Interviewer: The surface this nanobody covers is a patch of strands, loops and helical residues on a bacterial adenylate/guanylate cyclase domain-containing protein.

The target sequence is: MRITGTTGDLIAPTTGRVFAPCADPPSPPQIERRRLCVLIADVAGFSRQVELDDLATVLRLHELRRRLILPTMHAHRGWIASSAGDATLMAFPRSTDAVNCAVALQRALNSTRAGAAVDGDLRLHMGICAGESIAVDGDLYGHPLNIAARLQALAEPGDVYLSDGVVAEVGDVAGVRFEALGRCELRNITQPVHVYRIARGSLEG

The starting nanobody is: QVQLQESGGGLVQPGGSLRLSCAASGTILSKYLNGWYRQAPGKERELVASIRSDGGTNYAESVEGRFTISRDNVKNTLYLQMNSLKPEDTAMYYCRDVDTGSWGQGTQVTVSS

Co-folded model of the target and the binder:
Amino acid sequence: MRITGTTGDLIAPTTGRVFAPCADPPSPPQIERRRLCVLIADVAGFSRQVELDDLATVLRLHELRRRLILPTMHAHRGWIASSAGDATLMAFPRSTDAVNCAVALQRALNSTRAGAAVDGDLRLHMGICAGESIAVDGDLYGHPLNIAARLQALAEPGDVYLSDGVVAEVGDVAGVRFEALGRCELRNITQPVHVYRIARGSLEG
Amino acid sequence: QVQLQESGGGLVQPGGSLRLSCAASGTILSKYLNGWYRQAPGKERELVASIRSDGGTNYAESVEGRFTISRDNVKNTLYLQMNSLKPEDTAMYYCRDVDTGSWGQGTQVTVSS
């Protein structure tokens, strides 16, 4: 503590050299408004599994994302809308793309669970909602994300829950049936949502 | 086939409490006996609270912090503890087994001074 520990003279402000940052101004954010379909997938009981074995659980999630979720998403024209947190938030240009991706994911997990490796007991619960979204530098914001997250939280492991708007946009798709689950008041959403699930028989395969 | 029977409704003053029960019999599907719904006169039936097979719970915003859903898998019974009741909670309350889509007969809750 040489400077303050000595009672020497204060260093006079002799207009010492001021470091002037030579930084370019930040670029304006890239903002886009777009109607998208959002699919959120989360591992059922993840926090409890982390309590039991944190490293193995995190590694299993990373392998699930790398080997199954991401390739399936890309095969259905989807992209990652946000990488924050334990959930995988995916965006799709059309509701049929998101629904087909969710079906493919759940069917693949059902197949690997029958005789699969250690991570074959991972289950996903999913929520799907479509609507106007705002992208800021690639990150998505909007009511569809919030609704999809609440639907995902309601869904049983192995299920896919979706808003009535998604069901209406998808219409009649061979091999996929929808079951009404009723009206739900969702936190921070002013209009109640009529909730559907993909019939469990449609997720067999 | 699952048979569901609600009980525990009644007349209560604002600020009071009730505990609803839903007993399930028949096929053992208690891991999917998971939701309480309510229907006020002139309104659609709406989800009040749910509990997933992994134990995760969800609540309608209007009841969060006041209601608690729980399940006894041994007794095959779903519960809804309702505290700090308001006149807006007046409705017929139904339990539902999401797996089979079955509904109970309902139990009336009336909150009035």

Numbering runs sequentially along each chain, without an antibody scheme. How do they meet?

Designer: Every structure and outcome here is computed, with no experiment behind it. The binder's framework lies along the target from L181 to N188. Its CDR2 loop meets target A153, L154 and E156, while CDR3 reaches target L181, R197 and R200. Each step is compared with the baseline, the best design so far.

Interviewer: What does S50Y/R52G do in CDR2?

Designer: It is predicted to destabilize the complex severely. Binder S50 grazes target L154, while binder R52 hydrogen-bonds to the target's A153 backbone and rests against E156. The variant has no reliable placement. Glycine removes that arginine's reach and tyrosine may crowd the site, so either could be responsible.

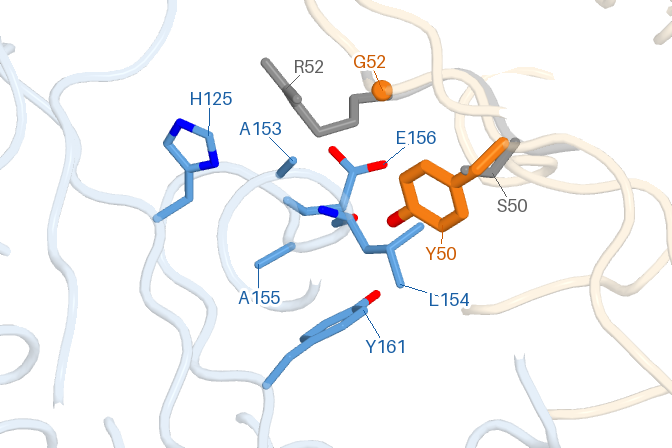
S50Y/R52G laid onto the earlier pose, with old side chains gray, new ones orange and target residues blue, including A153, L154 and E156. These views use one predicted model apiece and draw its polar contacts as dashes; a bond that most other predictions lack is treated as absent in the text.

Interviewer: And I28D/Y32N, in CDR1?

Designer: That pair is expected to enhance affinity and enters the baseline. Neither position holds a steady contact before or after, so the effect looks indirect. Binder D99 gains a salt bridge to target R197, and binder E61 and R96 gain hydrogen bonds to target E185 and A180, respectively. Meanwhile, binder R52 and N58 lose their bonds to target A153, as does binder V98 to target R197.

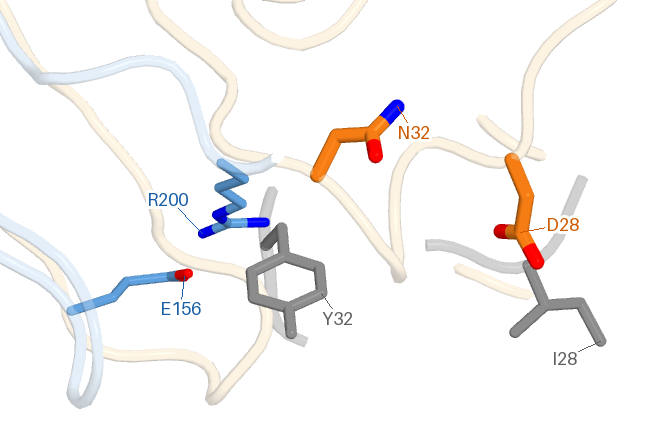
I28D/Y32N with target E156 and R200.

Interviewer: How does K31R fare?

Designer: By the model, it is less likely to bind. The CDR1 lysine brushes target R200, whereas arginine finds no lasting contact. Binder L33 and R52 gain interactions, but the new hydrogen bonds from binder E61 and R96 disappear, along with binder E44's packing against target H194. That trade may explain the decline.

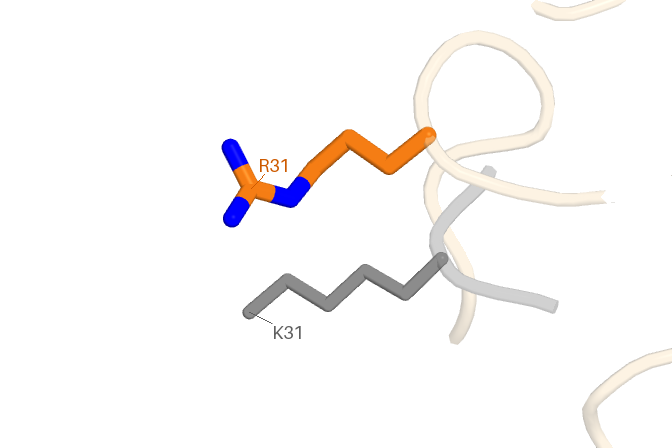
K31R, with no target residue close enough to draw.

Interviewer: What about D99Y in CDR3?

Designer: Expected affinity is sharply reduced. The aspartate forms salt bridges with target R197 and R200. Tyrosine is bulky and neutral, so it presumably cannot satisfy those positive charges, and the variant cannot be placed with confidence.

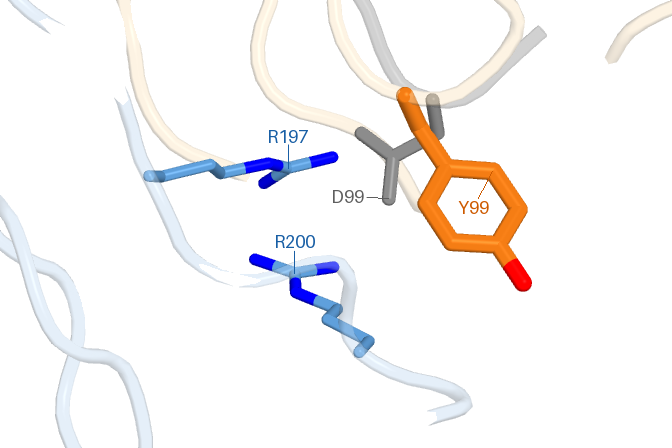
D99Y laid onto the earlier pose, with target R197 and R200.

Interviewer: And G101D, in the same loop?

Designer: It is predicted to stabilize the complex, and it is kept. Neither glycine nor aspartate steadily touches the target here, so the contacts do not explain the gain.

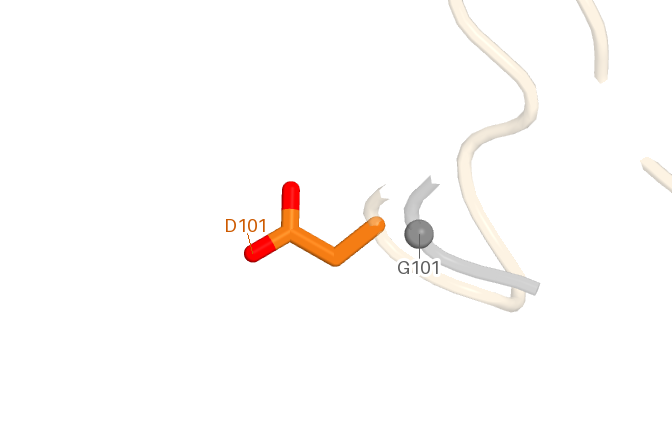
G101D, with no target residue near enough to show.

Interviewer: What happens with R52W/S53G?

Designer: The model makes it far less likely to bind. In the baseline, binder R52 lies against target E156 and binder S53 hydrogen-bonds to it. The mutations remove a positive charge and a hydroxyl beside that glutamate, which may be why no dependable pose emerges.

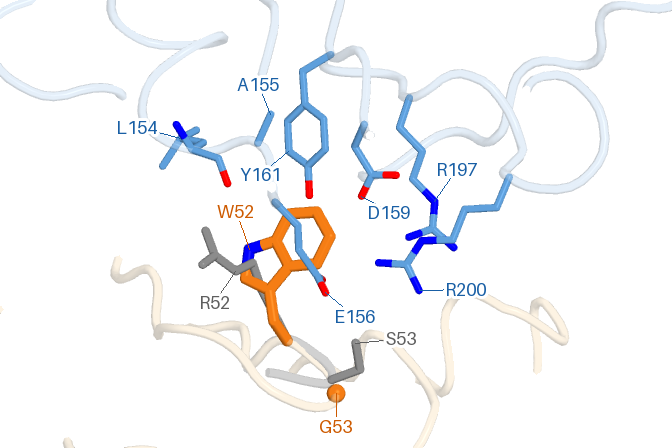
R52W/S53G laid onto the earlier pose, with target residues including L154, A155 and E156.

Interviewer: How about D99S?

Designer: It is predicted to destabilize the complex greatly, leaving the binder's placement uncertain. Serine is small and polar but cannot form salt bridges with target R197 and R200. This suggests that tyrosine's bulk was not the whole problem.

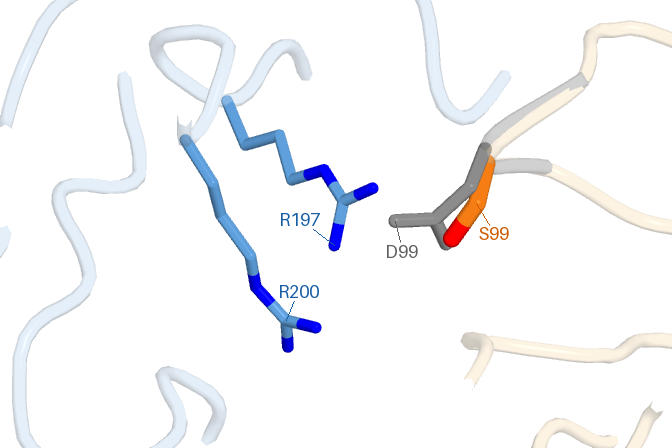
D99S laid onto the earlier pose, beside target R197 and R200.

Interviewer: What comes of N32R/D101N?

Designer: This step is expected to reduce affinity. Binder N32 has no steady contact, and arginine only skims target E156. Binder position 101 still makes no lasting contact but gives up the aspartate that helped earlier. Elsewhere, binder N58 and R96 gain hydrogen bonds, binder Y37 and E61 lose theirs, and binder D99 sits near the similarly charged target D159. Either mutation could drive those shifts.

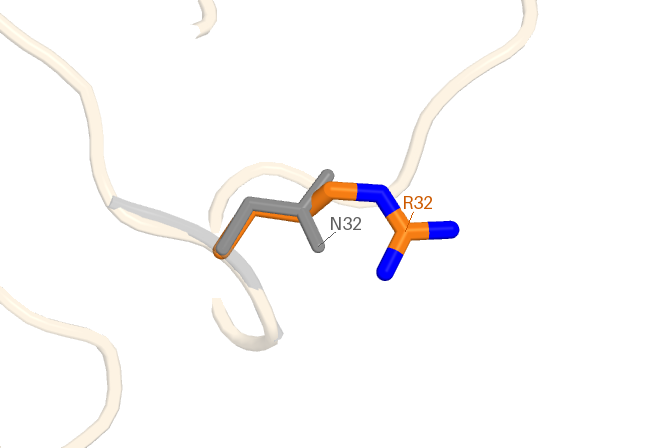
N32R, with the old binder laid onto the new pose and no target residue close enough to draw.

Interviewer: And D54S/R96I?

Designer: Binding becomes much less likely, by the model. In CDR2, serine removes a negative charge near target E156, which ought to ease repulsion. In CDR3, isoleucine cannot replace the arginine's hydrogen bond to the target's A180 backbone. That seems the likelier cause, though the variant gives no trustworthy pose to inspect.

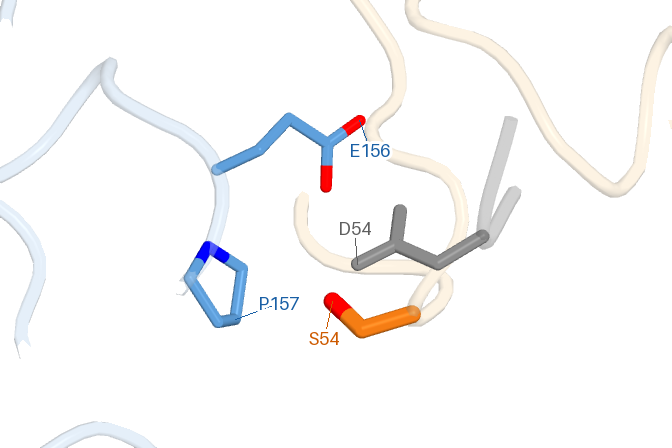
D54S with target E156 and P157.

Interviewer: What about D54S/Y59V?

Designer: It is expected to enhance affinity, and both mutations join the baseline. Serine lightly touches target E156 without the aspartate's like charge, while binder position 59 has no steady contact as tyrosine or valine. Relief of repulsion is plausible, although neither mutation appears alone. This also points toward R96I as the trouble in the previous step.

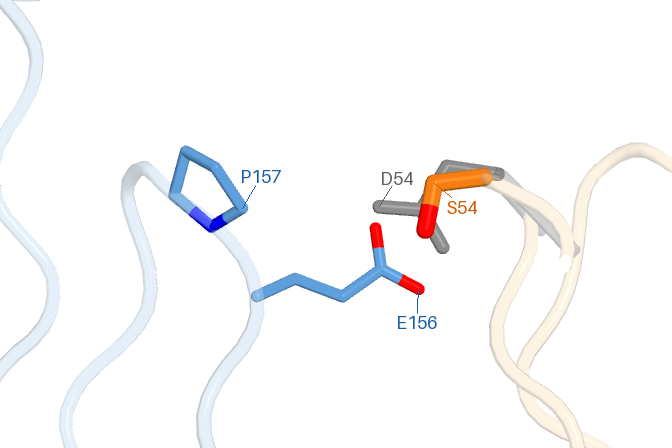
D54S beside target E156 and P157.

Interviewer: How does S54D/N58D turn out?

Designer: The prediction is a strongly destabilized complex. The binder adopts a different pose, with its residue 54 leaving target E156 to graze target R183 and H194. Binder N58 rests against target L154, but its replacement holds no steady contact. Added negative charge may push CDR2 away from the target's glutamate.

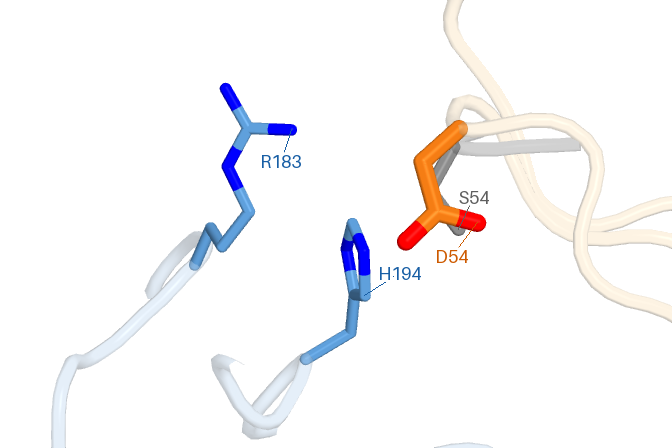
S54D, with the old binder laid onto the new pose, near target R183 and H194.

Interviewer: What does D99Q do?

Designer: It is expected to reduce affinity steeply. Glutamine makes only glancing contact with target R197 and R200, where aspartate forms salt bridges. A neutral amide is apparently no substitute for the charge.

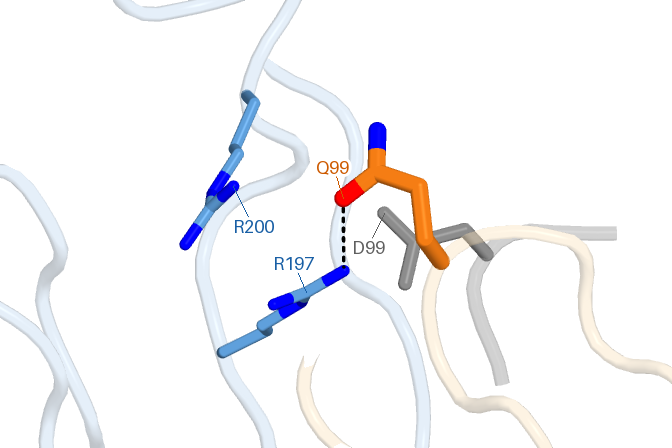
D99Q with target R197 and R200.

Interviewer: And K31W?

Designer: That variant is far less likely to bind, according to the model. Lysine and tryptophan both just brush target R200. A flexible, charged side chain becomes a large aromatic one, but the contacts leave the loss unexplained.

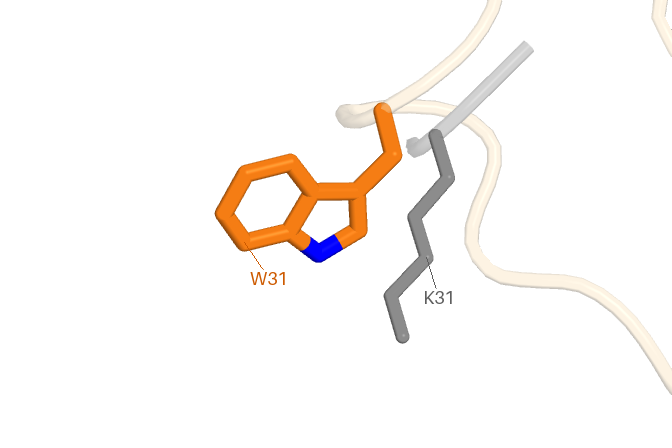
K31W, with no target residue within drawing distance.

Interviewer: What about L33R/R52Y?

Designer: It is predicted to destabilize the complex heavily, with no convincing pose. Binder L33, in CDR1, makes hydrophobic contact with target L181, which a charged arginine probably suits poorly. In this baseline, binder R52 hydrogen-bonds to the backbone of target L154 and A155, an arrangement tyrosine is unlikely to reproduce. The two effects cannot be separated.

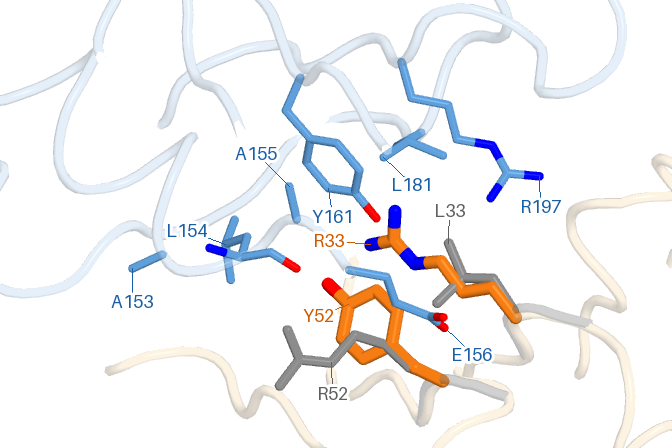
L33R/R52Y laid onto the earlier pose, with target residues including L154, A155, E156 and L181.

Interviewer: How does R96N fare?

Designer: Expected affinity is greatly reduced, and the binder finds no reliable position. Asparagine can donate hydrogen bonds but is probably too short to reach the target's A180 backbone. As a lone mutation, it shows directly that the predictions favor this arginine.

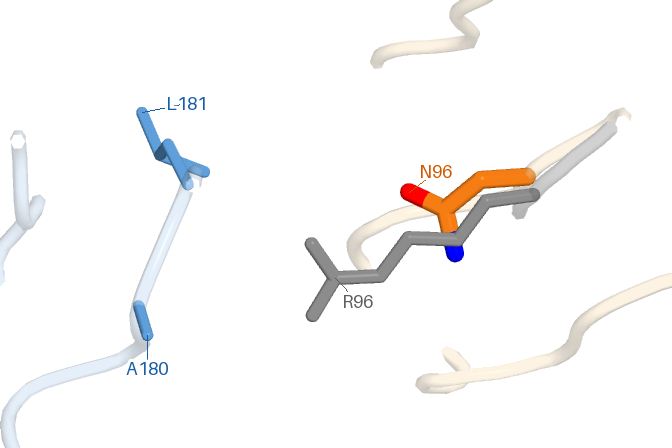
R96N with target A180 and L181.

Interviewer: And R52K?

Designer: Predicted affinity is essentially unchanged, so the baseline keeps arginine. Lysine still lies against target E156 and hydrogen-bonds to the target backbone at L154 and A155, adding A153. Either long, positive donor seems to serve.

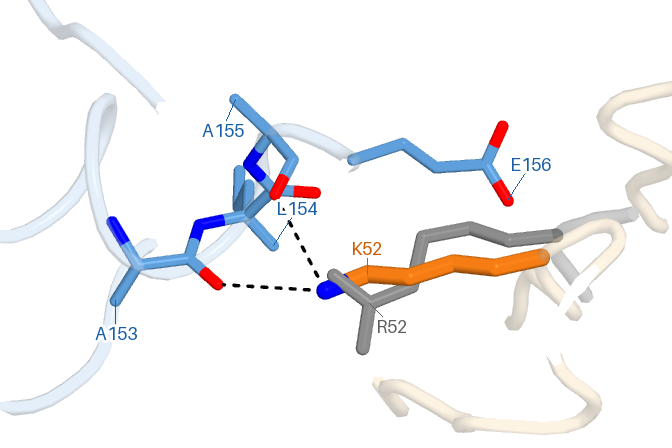
R52K with target A153, L154, A155 and E156.

Interviewer: What does D99Y do on the current baseline?

Designer: Again the model finds it much less likely to bind, with no credible placement. The mutations kept since its earlier appearance apparently cannot compensate for losing the salt bridges to target R197 and R200.

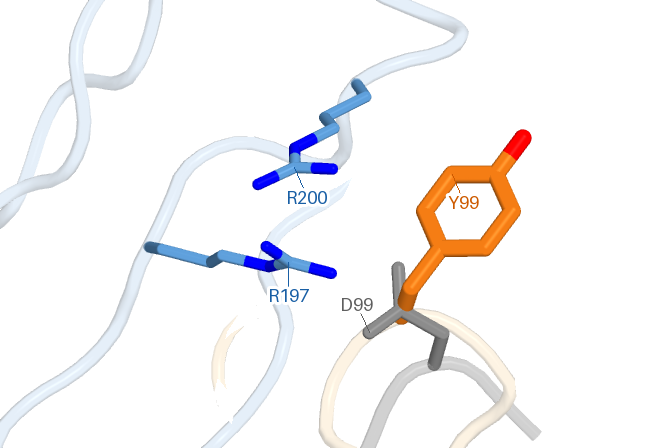
D99Y beside target R197 and R200.

Interviewer: Which design is best overall?

Designer: The one carrying I28D/Y32N/D54S/Y59V/G101D. By the model, it is far more likely to bind than the start, though confidence in its interface is moderate.

Its sequence is: QVQLQESGGGLVQPGGSLRLSCAASGTDLSKNLNGWYRQAPGKERELVASIRSSGGTNVAESVEGRFTISRDNVKNTLYLQMNSLKPEDTAMYYCRDVDTDSWGQGTQVTVSS

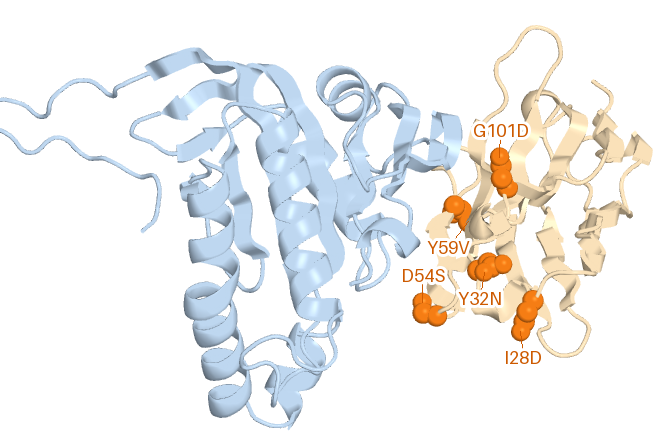
The final complex, with the target pale blue, the binder pale orange and side chains that differ from the start as orange spheres.

Interviewer: So what does this target want from a binder?

Designer: The predictions favor matched charges and hydrogen bonds to exposed backbone. That means aspartate at binder 99 facing target R197 and R200, arginine at binder 96 reaching target A180, and arginine or lysine at binder 52 beside target L154 to E156. Binder S53 bonds to target E156, and binder L33 and N58 rest against target L181 and L154, though none is mutated alone.

The unchanged framework supplies the rest of the modelled interface. Binder Y37 and L47 bond to the backbone of target L181 and R183, binder E44 and E46 pair with target R183, binder residues 60 to 62 meet target E185, and binder E64 pairs with target R187.

The predictions also favor the binder's K31, D101 and the D28/N32 pair, despite little or no direct contact, and S54 together with V59. They disfavor neutral replacements at binder 99, shorter side chains at 96, bulkier ones at 31, and added negative charge in CDR2 near target E156.